A lysine stands on a helix in the middle of this site, with a proline and an arginine about one turn back and a pair of acidic residues two turns ahead. The target is a CCA-adding enzyme C-terminal domain-containing protein from the Rhizobium/Agrobacterium group, and the binder is an antibody Fv. All structures and binding effects described here were computed, not measured.

Target sequence: MPKDAERLAALAARLRLSKAETRFLDHFARAPKPAESIKDAVFDRDLYRYGTEGIIAVLKLELASARTRAEDDSGAMARTARLSALLKRAEAFVKPQFPLSGADVLAAGVEPGPRVGKVLKTIEDEWVAASFAADRAKLIARIKDLSGT

Starting antibody: VH: DVQLQESGPSLVKPSQTLSLTCSVTGDSVDSGYWSWIRKFPGNRLEYMGYVYKDGKTYYNPSLKSRISITRDTSKNQYYLDLNSVTTEDTATYYCANDDGEYWGQGTLVTVSA VL: DIVLTQSPATLSVTPGNSVSLSCRASQSIGGFLHWYQQKSHESPRLLIKYTRSLVSGIPSRFSGSGSGTDFTLSINSVETEDFGMYFCQQDKSDPYTFGGGTKLEIK

The two are predicted to dock like this:
Amino acid sequence: MPKDAERLAALAARLRLSKAETRFLDHFARAPKPAESIKDAVFDRDLYRYGTEGIIAVLKLELASARTRAEDDSGAMARTARLSALLKRAEAFVKPQFPLSGADVLAAGVEPGPRVGKVLKTIEDEWVAASFAADRAKLIARIKDLSGT
Amino acid sequence: DVQLQESGPSLVKPSQTLSLTCSVTGDSVDSGYWSWIRKFPGNRLEYMGYVYKDGKTYYNPSLKSRISITRDTSKNQYYLDLNSVTTEDTATYYCANDDGEYWGQGTLVTVSA
Amino acid sequence: DIVLTQSPATLSVTPGNSVSLSCRASQSIGGFLHWYQQKSHESPRLLIKYTRSLVSGIPSRFSGSGSGTDFTLSINSVETEDFGMYFCQQDKSDPYTFGGGTKLEIK
Repeated sequence: MPKDAERLAALAARLRLSKAETRFLDHFARAPKPAESIKDAVFDRDLYRYGTEGIIAVLKLELASARTRAEDDSGAMARTARLSALLKRAEAFVKPQFPLSGADVLAAGVEPGPRVGKVLKTIEDEWVAASFAADRAKLIARIKDLSGT
Repeated sequence: DVQLQESGPSLVKPSQTLSLTCSVTGDSVDSGYWSWIRKFPGNRLEYMGYVYKDGKTYYNPSLKSRISITRDTSKNQYYLDLNSVTTEDTATYYCANDDGEYWGQGTLVTVSA
Repeated sequence: DIVLTQSPATLSVTPGNSVSLSCRASQSIGGFLHWYQQKSHESPRLLIKYTRSLVSGIPSRFSGSGSGTDFTLSINSVETEDFGMYFCQQDKSDPYTFGGGTKLEIK
């Protein structure tokens, strides 16, 4: 099934779906399908970026499909075990809190205006890419270096 | 995912106004920045401008009196109007989102008598 | 206007080797430098934001470095899909400007 956000939004409008139902369909349409070999750190970054709801739904559908094929196929059994592990990880995921705001960007020397939001988003993306490891001081130092202060 | 698509004429006569539409899906033109960039023959890129919250704009000074970038949030579209075109405005025109991660496929506009 | 000078204009490389592409600004732009790739008949693709921030979905063989006026895009172990044009772009000062590009081609 293609995960086409435009088609799902049009469907939600035609069916007069609730805000919650529409949000769920949008999350499902946008959720990446995890590669079987995905590393945990990459999976956690996807959970942060896309939220857990859509990814959980994708995993549940993939798991159901894998189980219908698993009876005498050792490859399908291995796939089922991996999908179950990813599902458990997604269900246990607690979204880390990004430790900066626009005020921190301004204080670090970025001029007021449109760049504040662009810088803040980029620093958040760097923090996510580092598996949430950078603390507040390291992130602020990055902004100061970027701004030349 | 965010998708952008340019539409409009591929041929415009000198002195006319070039008008292009960018249709956006997967995000709202009501927030963020929505840009126009063009690529001239010979691979030279020029940042033309953007529109962002409350309809505020930035325009490249080289185009300032000729360019207008507007949006229609009900259609989730934004627009480029470039007045008084000459053959030097022949280029491929792109729309792009605010951080440059998503671009339209580009539309070639030729300005010719 | 801030002029971004990219060098070399053309860079020939055998797949598997590593390369570095240079972008030099006519005045300091801090870290407000971004890198794009454009293959034939495709739209530009953002690779790197703010000197070194790798965009989601871009392979880790791409990296950026530099500050002020001198910036480098590095590609470790070039793959066949990496051939095409590379542009730097600054948004420190109005007007925002692009470099003239570097063509990466198979040797």

Numbering runs sequentially along each chain. H: and L: mark the antibody's heavy and light chains, and unprefixed residues belong to the target. Each variant was built on the best design up to that point, called the parent sequence.

## Variant 1: L:Lys49His

Think of L:Lys49His as a predicted downgrade to binding. The framework lysine had rested against Thr122 and formed a salt bridge with Asp125. Histidine is shorter and mostly uncharged, so it probably could not replace that reach and charge, though the variant gave no reliable pose to check. The lysine stayed.

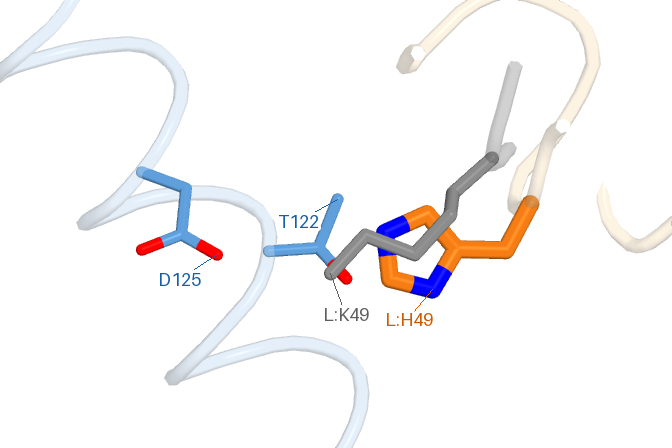
L:Lys49His beside Thr122 and Asp125, with the old side chain in gray, the new one in orange and target residues in blue. These views use one predicted model apiece and draw its polar contacts as dashes; the discussion ignores those that don't recur across predictions.

## Variant 2: H:Asp98Trp and L:Tyr50Asn

With H:Asp98Trp and L:Tyr50Asn, the antibody was predicted to bind far less tightly than the parent sequence. H:Asp98 had only grazed Lys118, whereas L:Tyr50, in CDR-L2, had lain across Lys118, Val119, Thr122 and Leu146 and made a backbone hydrogen bond with Arg142. A small, polar asparagine would cover that largely nonpolar patch poorly. Still, the complex could not be modelled with confidence, and either substitution could have been responsible. Both were dropped.

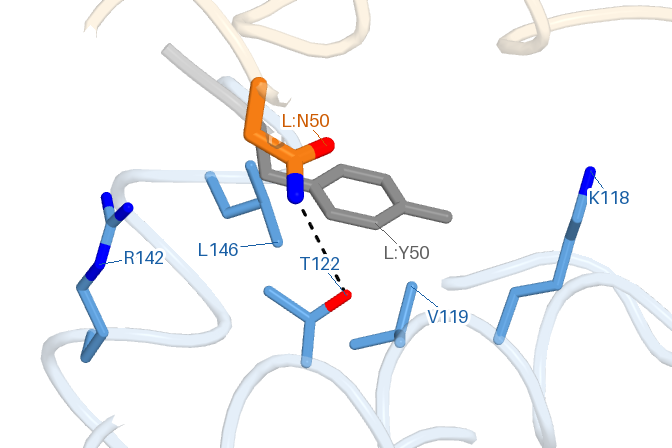
L:Tyr50Asn with Lys118, Val119, Thr122, Arg142 and Leu146.

## Variant 3: L:Tyr50Glu

The L:Tyr50Glu substitution reduced predicted affinity. No dependable pose emerged, but placing a carboxylate against Val119 and Leu146 would likely be costly, even with Lys118 and Arg142 nearby. The parent sequence kept its tyrosine.

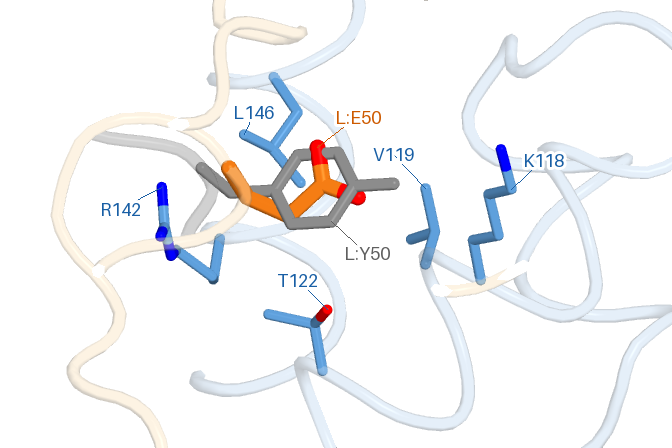
L:Tyr50Glu among Lys118, Val119, Thr122, Arg142 and Leu146.

## Variant 4: L:Gly31Ala and L:Tyr50His

The variant with L:Gly31Ala and L:Tyr50His was expected to show much weaker binding than the parent sequence. L:Gly31 had hydrogen-bonded to Leu146, backbone to backbone, a close approach that an added methyl might disturb. Histidine also offered a more polar ring to the patch under L:Tyr50. The pose was too uncertain to separate these possibilities, and neither substitution was kept.

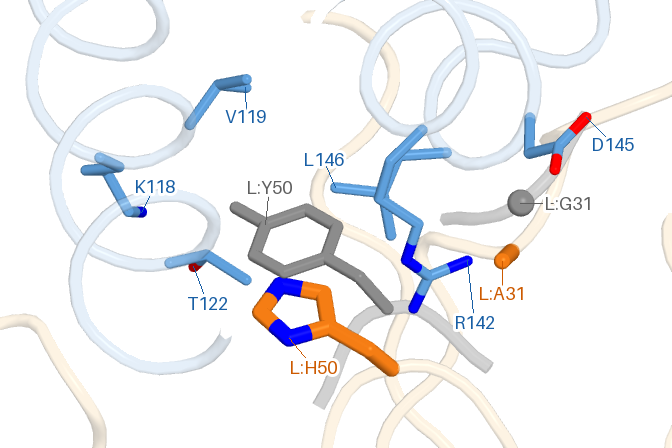
L:Gly31Ala and L:Tyr50His near Val119, Thr122, Arg142 and Leu146.

## Variant 5: L:Ser56Trp

L:Ser56Trp came out as an upgrade to predicted binding. The serine had made a hydrogen bond to Arg49, while the tryptophan packed against both Arg45 and Arg49. An indole offers a broad face for arginine side chains to lie on, which plausibly outweighed the lost bond. This variant became the parent sequence.

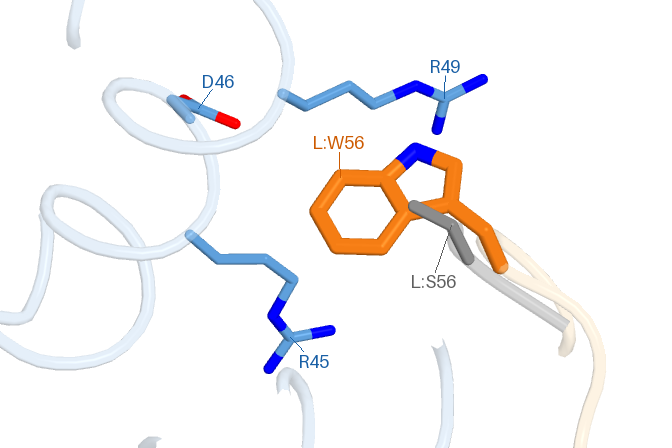
L:Ser56Trp next to Arg45, Asp46 and Arg49.

## Variant 6: L:Gly30Ile and L:Ser53Asn

Carrying L:Gly30Ile and L:Ser53Asn, the antibody bound far less tightly in the prediction than its parent. L:Gly30 had just brushed Leu146, and L:Ser53 had sat against Glu126. Both replacements added bulk where small residues met the target, so crowding was a possible cause, but no trustworthy pose showed which mattered. Both were discarded.

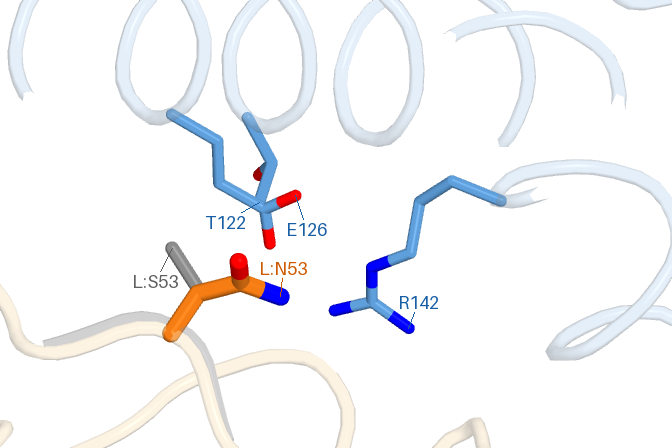
L:Ser53Asn overlaid on the parent's pose, with Thr122, Glu126 and Arg142.

## Variant 7: H:Asp98Phe and L:Arg52Trp

Together, H:Asp98Phe and L:Arg52Trp enhanced computed affinity. In the current parent's model, H:Asp98 had a salt bridge and a backbone hydrogen bond with Lys118. Phenylalanine gave these up and spread over Pro114, Arg115 and Lys118, whose ring and long side chains offer plenty of hydrocarbon surface. L:Arg52 had pressed its positive charge close to Arg142, whereas tryptophan packed on Arg142 and Glu126 without that repulsion.

Nearby, H:Tyr33 gained contact with Gly113, H:Asp99 settled against Lys118, and L:His34 formed a hydrogen bond to that lysine. Either substitution could have driven the gain, and both were carried forward.

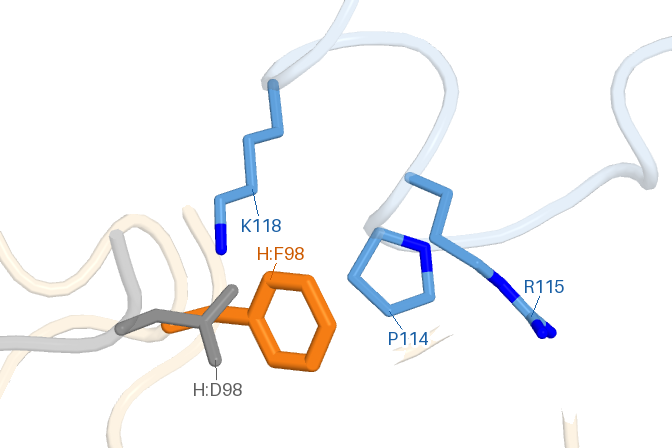
H:Asp98Phe against Pro114, Arg115 and Lys118.

## Variant 8: L:Trp52Asn

The L:Trp52Asn variant was expected to bind on par with the parent sequence. Asparagine traded the indole's packing on Glu126 and Arg142 for a hydrogen bond to Arg142. Meanwhile, L:Phe32 lost contact with Ser147, and L:Tyr50 lost its backbone bond to Arg142. Since two very different neutral residues served about equally, any earlier benefit at this position may have come from removing the positive charge. Tryptophan was retained.

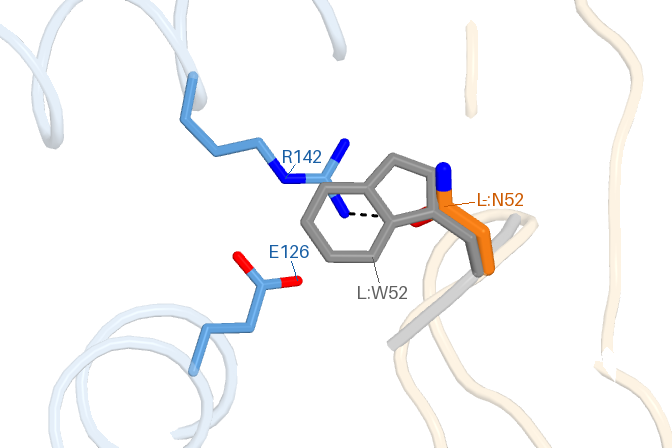
L:Trp52Asn beside Glu126 and Arg142.

## Variant 9: L:Asp91Lys

L:Asp91Lys amounted to a large downgrade in predicted binding. This CDR-L3 aspartate had formed a salt bridge with Lys118, along with packing and a backbone hydrogen bond at Arg115. The variant could not be placed reliably, but reversing the charge next to two basic residues presumably turned attraction into repulsion. The aspartate stayed.

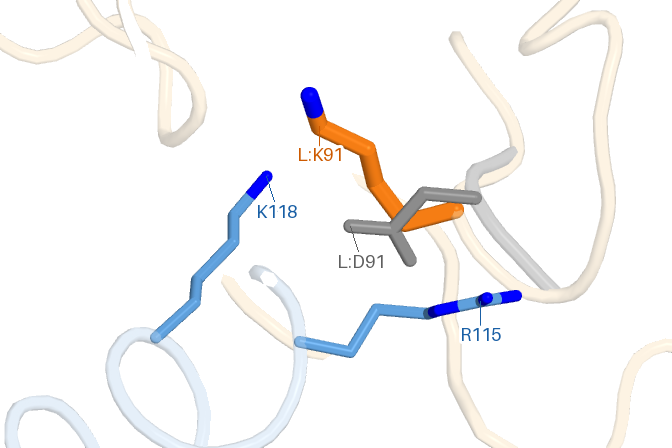
L:Asp91Lys superimposed on the parent's pose, with Arg115 and Lys118.

## Variant 10: L:Phe32Tyr and L:Tyr50Leu

With L:Phe32Tyr and L:Tyr50Leu, the antibody was predicted to bind more tightly than the parent sequence. L:Phe32 had touched Leu146 and Ser147, and the tyrosine lay against Arg115 and Leu146. L:Leu50 no longer reached Lys118 but preserved the packing on Val119, Thr122 and Leu146 and the backbone bond to Arg142.

Unlike asparagine, glutamate and histidine, leucine is wholly nonpolar, which suggests that this patch needed hydrophobic cover more than an aromatic ring. The credit could not be divided between the substitutions, and both entered the parent sequence.

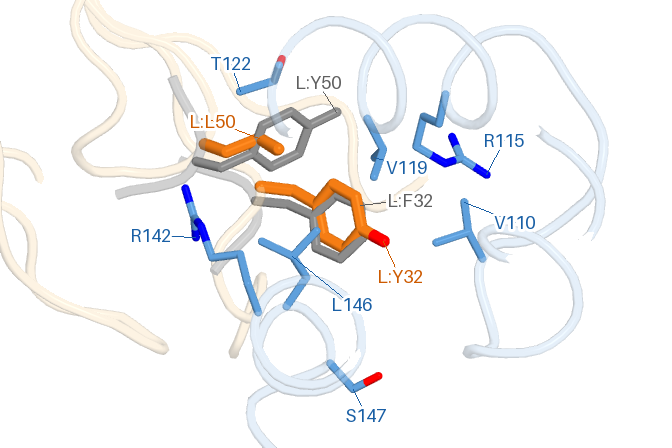
L:Phe32Tyr and L:Tyr50Leu with Arg115, Val119, Thr122, Arg142, Leu146 and Ser147.

## Variant 11: H:Tyr50Asp and H:Glu101Gln

The H:Tyr50Asp and H:Glu101Gln pair sharply reduced predicted affinity. H:Tyr50, in CDR-H2, had packed on Pro114, and H:Glu101 had sat near the like-charged Asp125. Glutamine should have eased that repulsion, so losing the ring against the proline seemed the likelier cause. With no reliable pose and neither substitution tried alone, that remained a guess. Both were dropped.

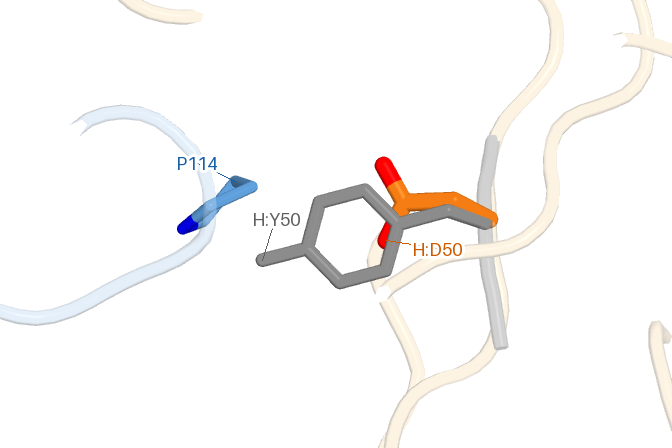
H:Tyr50Asp placed on the parent's pose beside Pro114.

## Variant 12: H:Tyr33Phe and L:Tyr96Phe

The variant combining H:Tyr33Phe and L:Tyr96Phe was expected to match the parent sequence in binding. H:Phe33 covered Gly113 and Pro114 just as the tyrosine had. L:Tyr96 had only skimmed Pro114 and Arg115, and phenylalanine kept a faint contact with Arg115. Neither hydroxyl appeared to contribute much, and the parent was left unchanged.

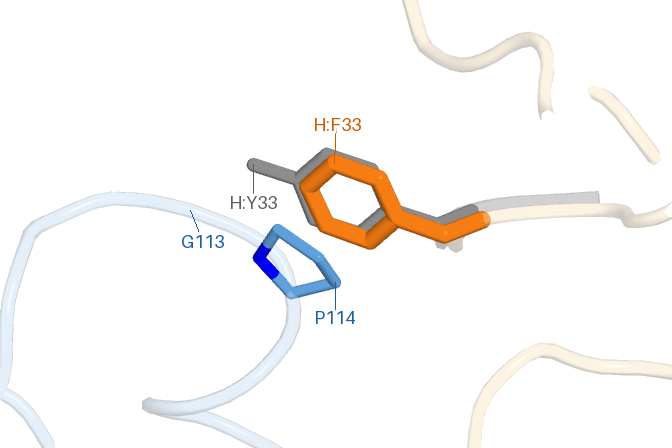
H:Tyr33Phe over Gly113 and Pro114.

## Variant 13: L:Lys49Leu

Think of L:Lys49Leu as a steep downgrade to modelled binding. In this parent, the lysine had packed on Thr122 and hydrogen-bonded to it, while leucine touched Lys118 instead. Further away, L:Gly31 lost its backbone bond to Leu146, and L:Tyr32 slid from Leu146 to Ser147.

H:Glu101 shifted away from Asp125 and onto Lys121, and L:Trp52 reached Leu146, but these changes evidently did not compensate. Taken with the histidine result, this suggested that a long, positively charged hydrogen-bond donor helped seat the antibody. The lysine was kept.

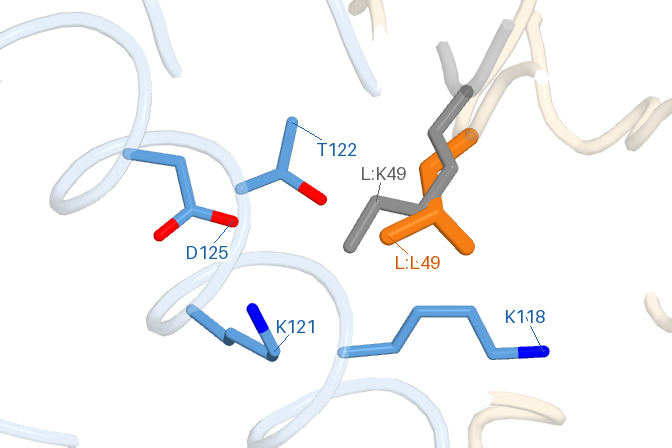
L:Lys49Leu with Lys118, Lys121, Thr122 and Asp125.

## Variant 14: H:Tyr33Lys and L:Leu50Lys

With H:Tyr33Lys and L:Leu50Lys, the antibody was computed to bind far less tightly than the parent sequence. One lysine replaced the ring on Gly113 and Pro114, and the other replaced the leucine on Val119, Thr122 and Leu146. Both put positive charge on nonpolar surfaces bordered by basic residues, a plausible penalty, although no credible pose emerged and their effects could not be separated. Neither was kept.

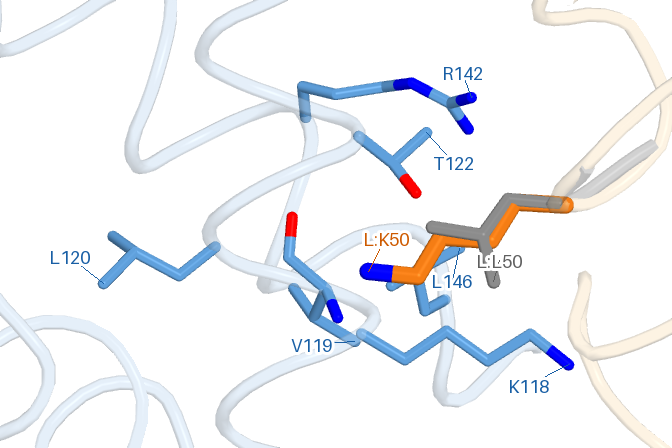
L:Leu50Lys overlaid on the parent's pose, with Lys118, Val119, Thr122, Arg142 and Leu146.

## What the predictions favor

The best design overall was variant 10, carrying H:Asp98Phe, L:Phe32Tyr, L:Tyr50Leu, L:Arg52Trp and L:Ser56Trp. It was predicted to bind far better than the starting antibody, with a confidently modelled interface.

Final antibody: VH: DVQLQESGPSLVKPSQTLSLTCSVTGDSVDSGYWSWIRKFPGNRLEYMGYVYKDGKTYYNPSLKSRISITRDTSKNQYYLDLNSVTTEDTATYYCANFDGEYWGQGTLVTVSA VL: DIVLTQSPATLSVTPGNSVSLSCRASQSIGGYLHWYQQKSHESPRLLIKLTWSLVWGIPSRFSGSGSGTDFTLSINSVETEDFGMYFCQQDKSDPYTFGGGTKLEIK

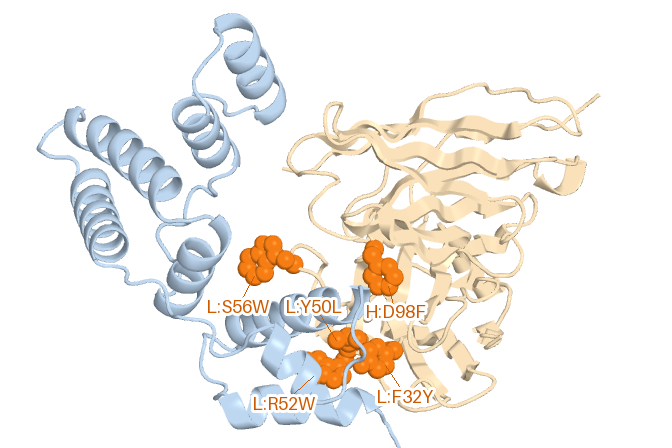
The final complex, with the target in pale blue, the antibody in pale orange and side chains that differ from the start as orange spheres.

The predictions favored nonpolar cover on two patches: aromatic rings at H:33, H:50 and H:98 around Pro114, and leucine at L:50 over Val119, Thr122 and Leu146, with L:Tyr32 alongside. Much of that evidence came from paired substitutions. Single substitutions supported L:Asp91 facing Arg115 and Lys118, L:Lys49 by Thr122, and L:Trp56, which in the final model lay on the target's Arg49 and Tyr50. Opposite Arg142, a neutral tryptophan or asparagine at L:52 served about equally.

The models argued against polar or charged replacements at L:50, positive charge facing the target's basic residues, and replacing L:Lys49 with histidine or leucine. More tentatively, they favored keeping the rings on Pro114 and leaving L:Gly30, L:Gly31 and L:Ser53 small.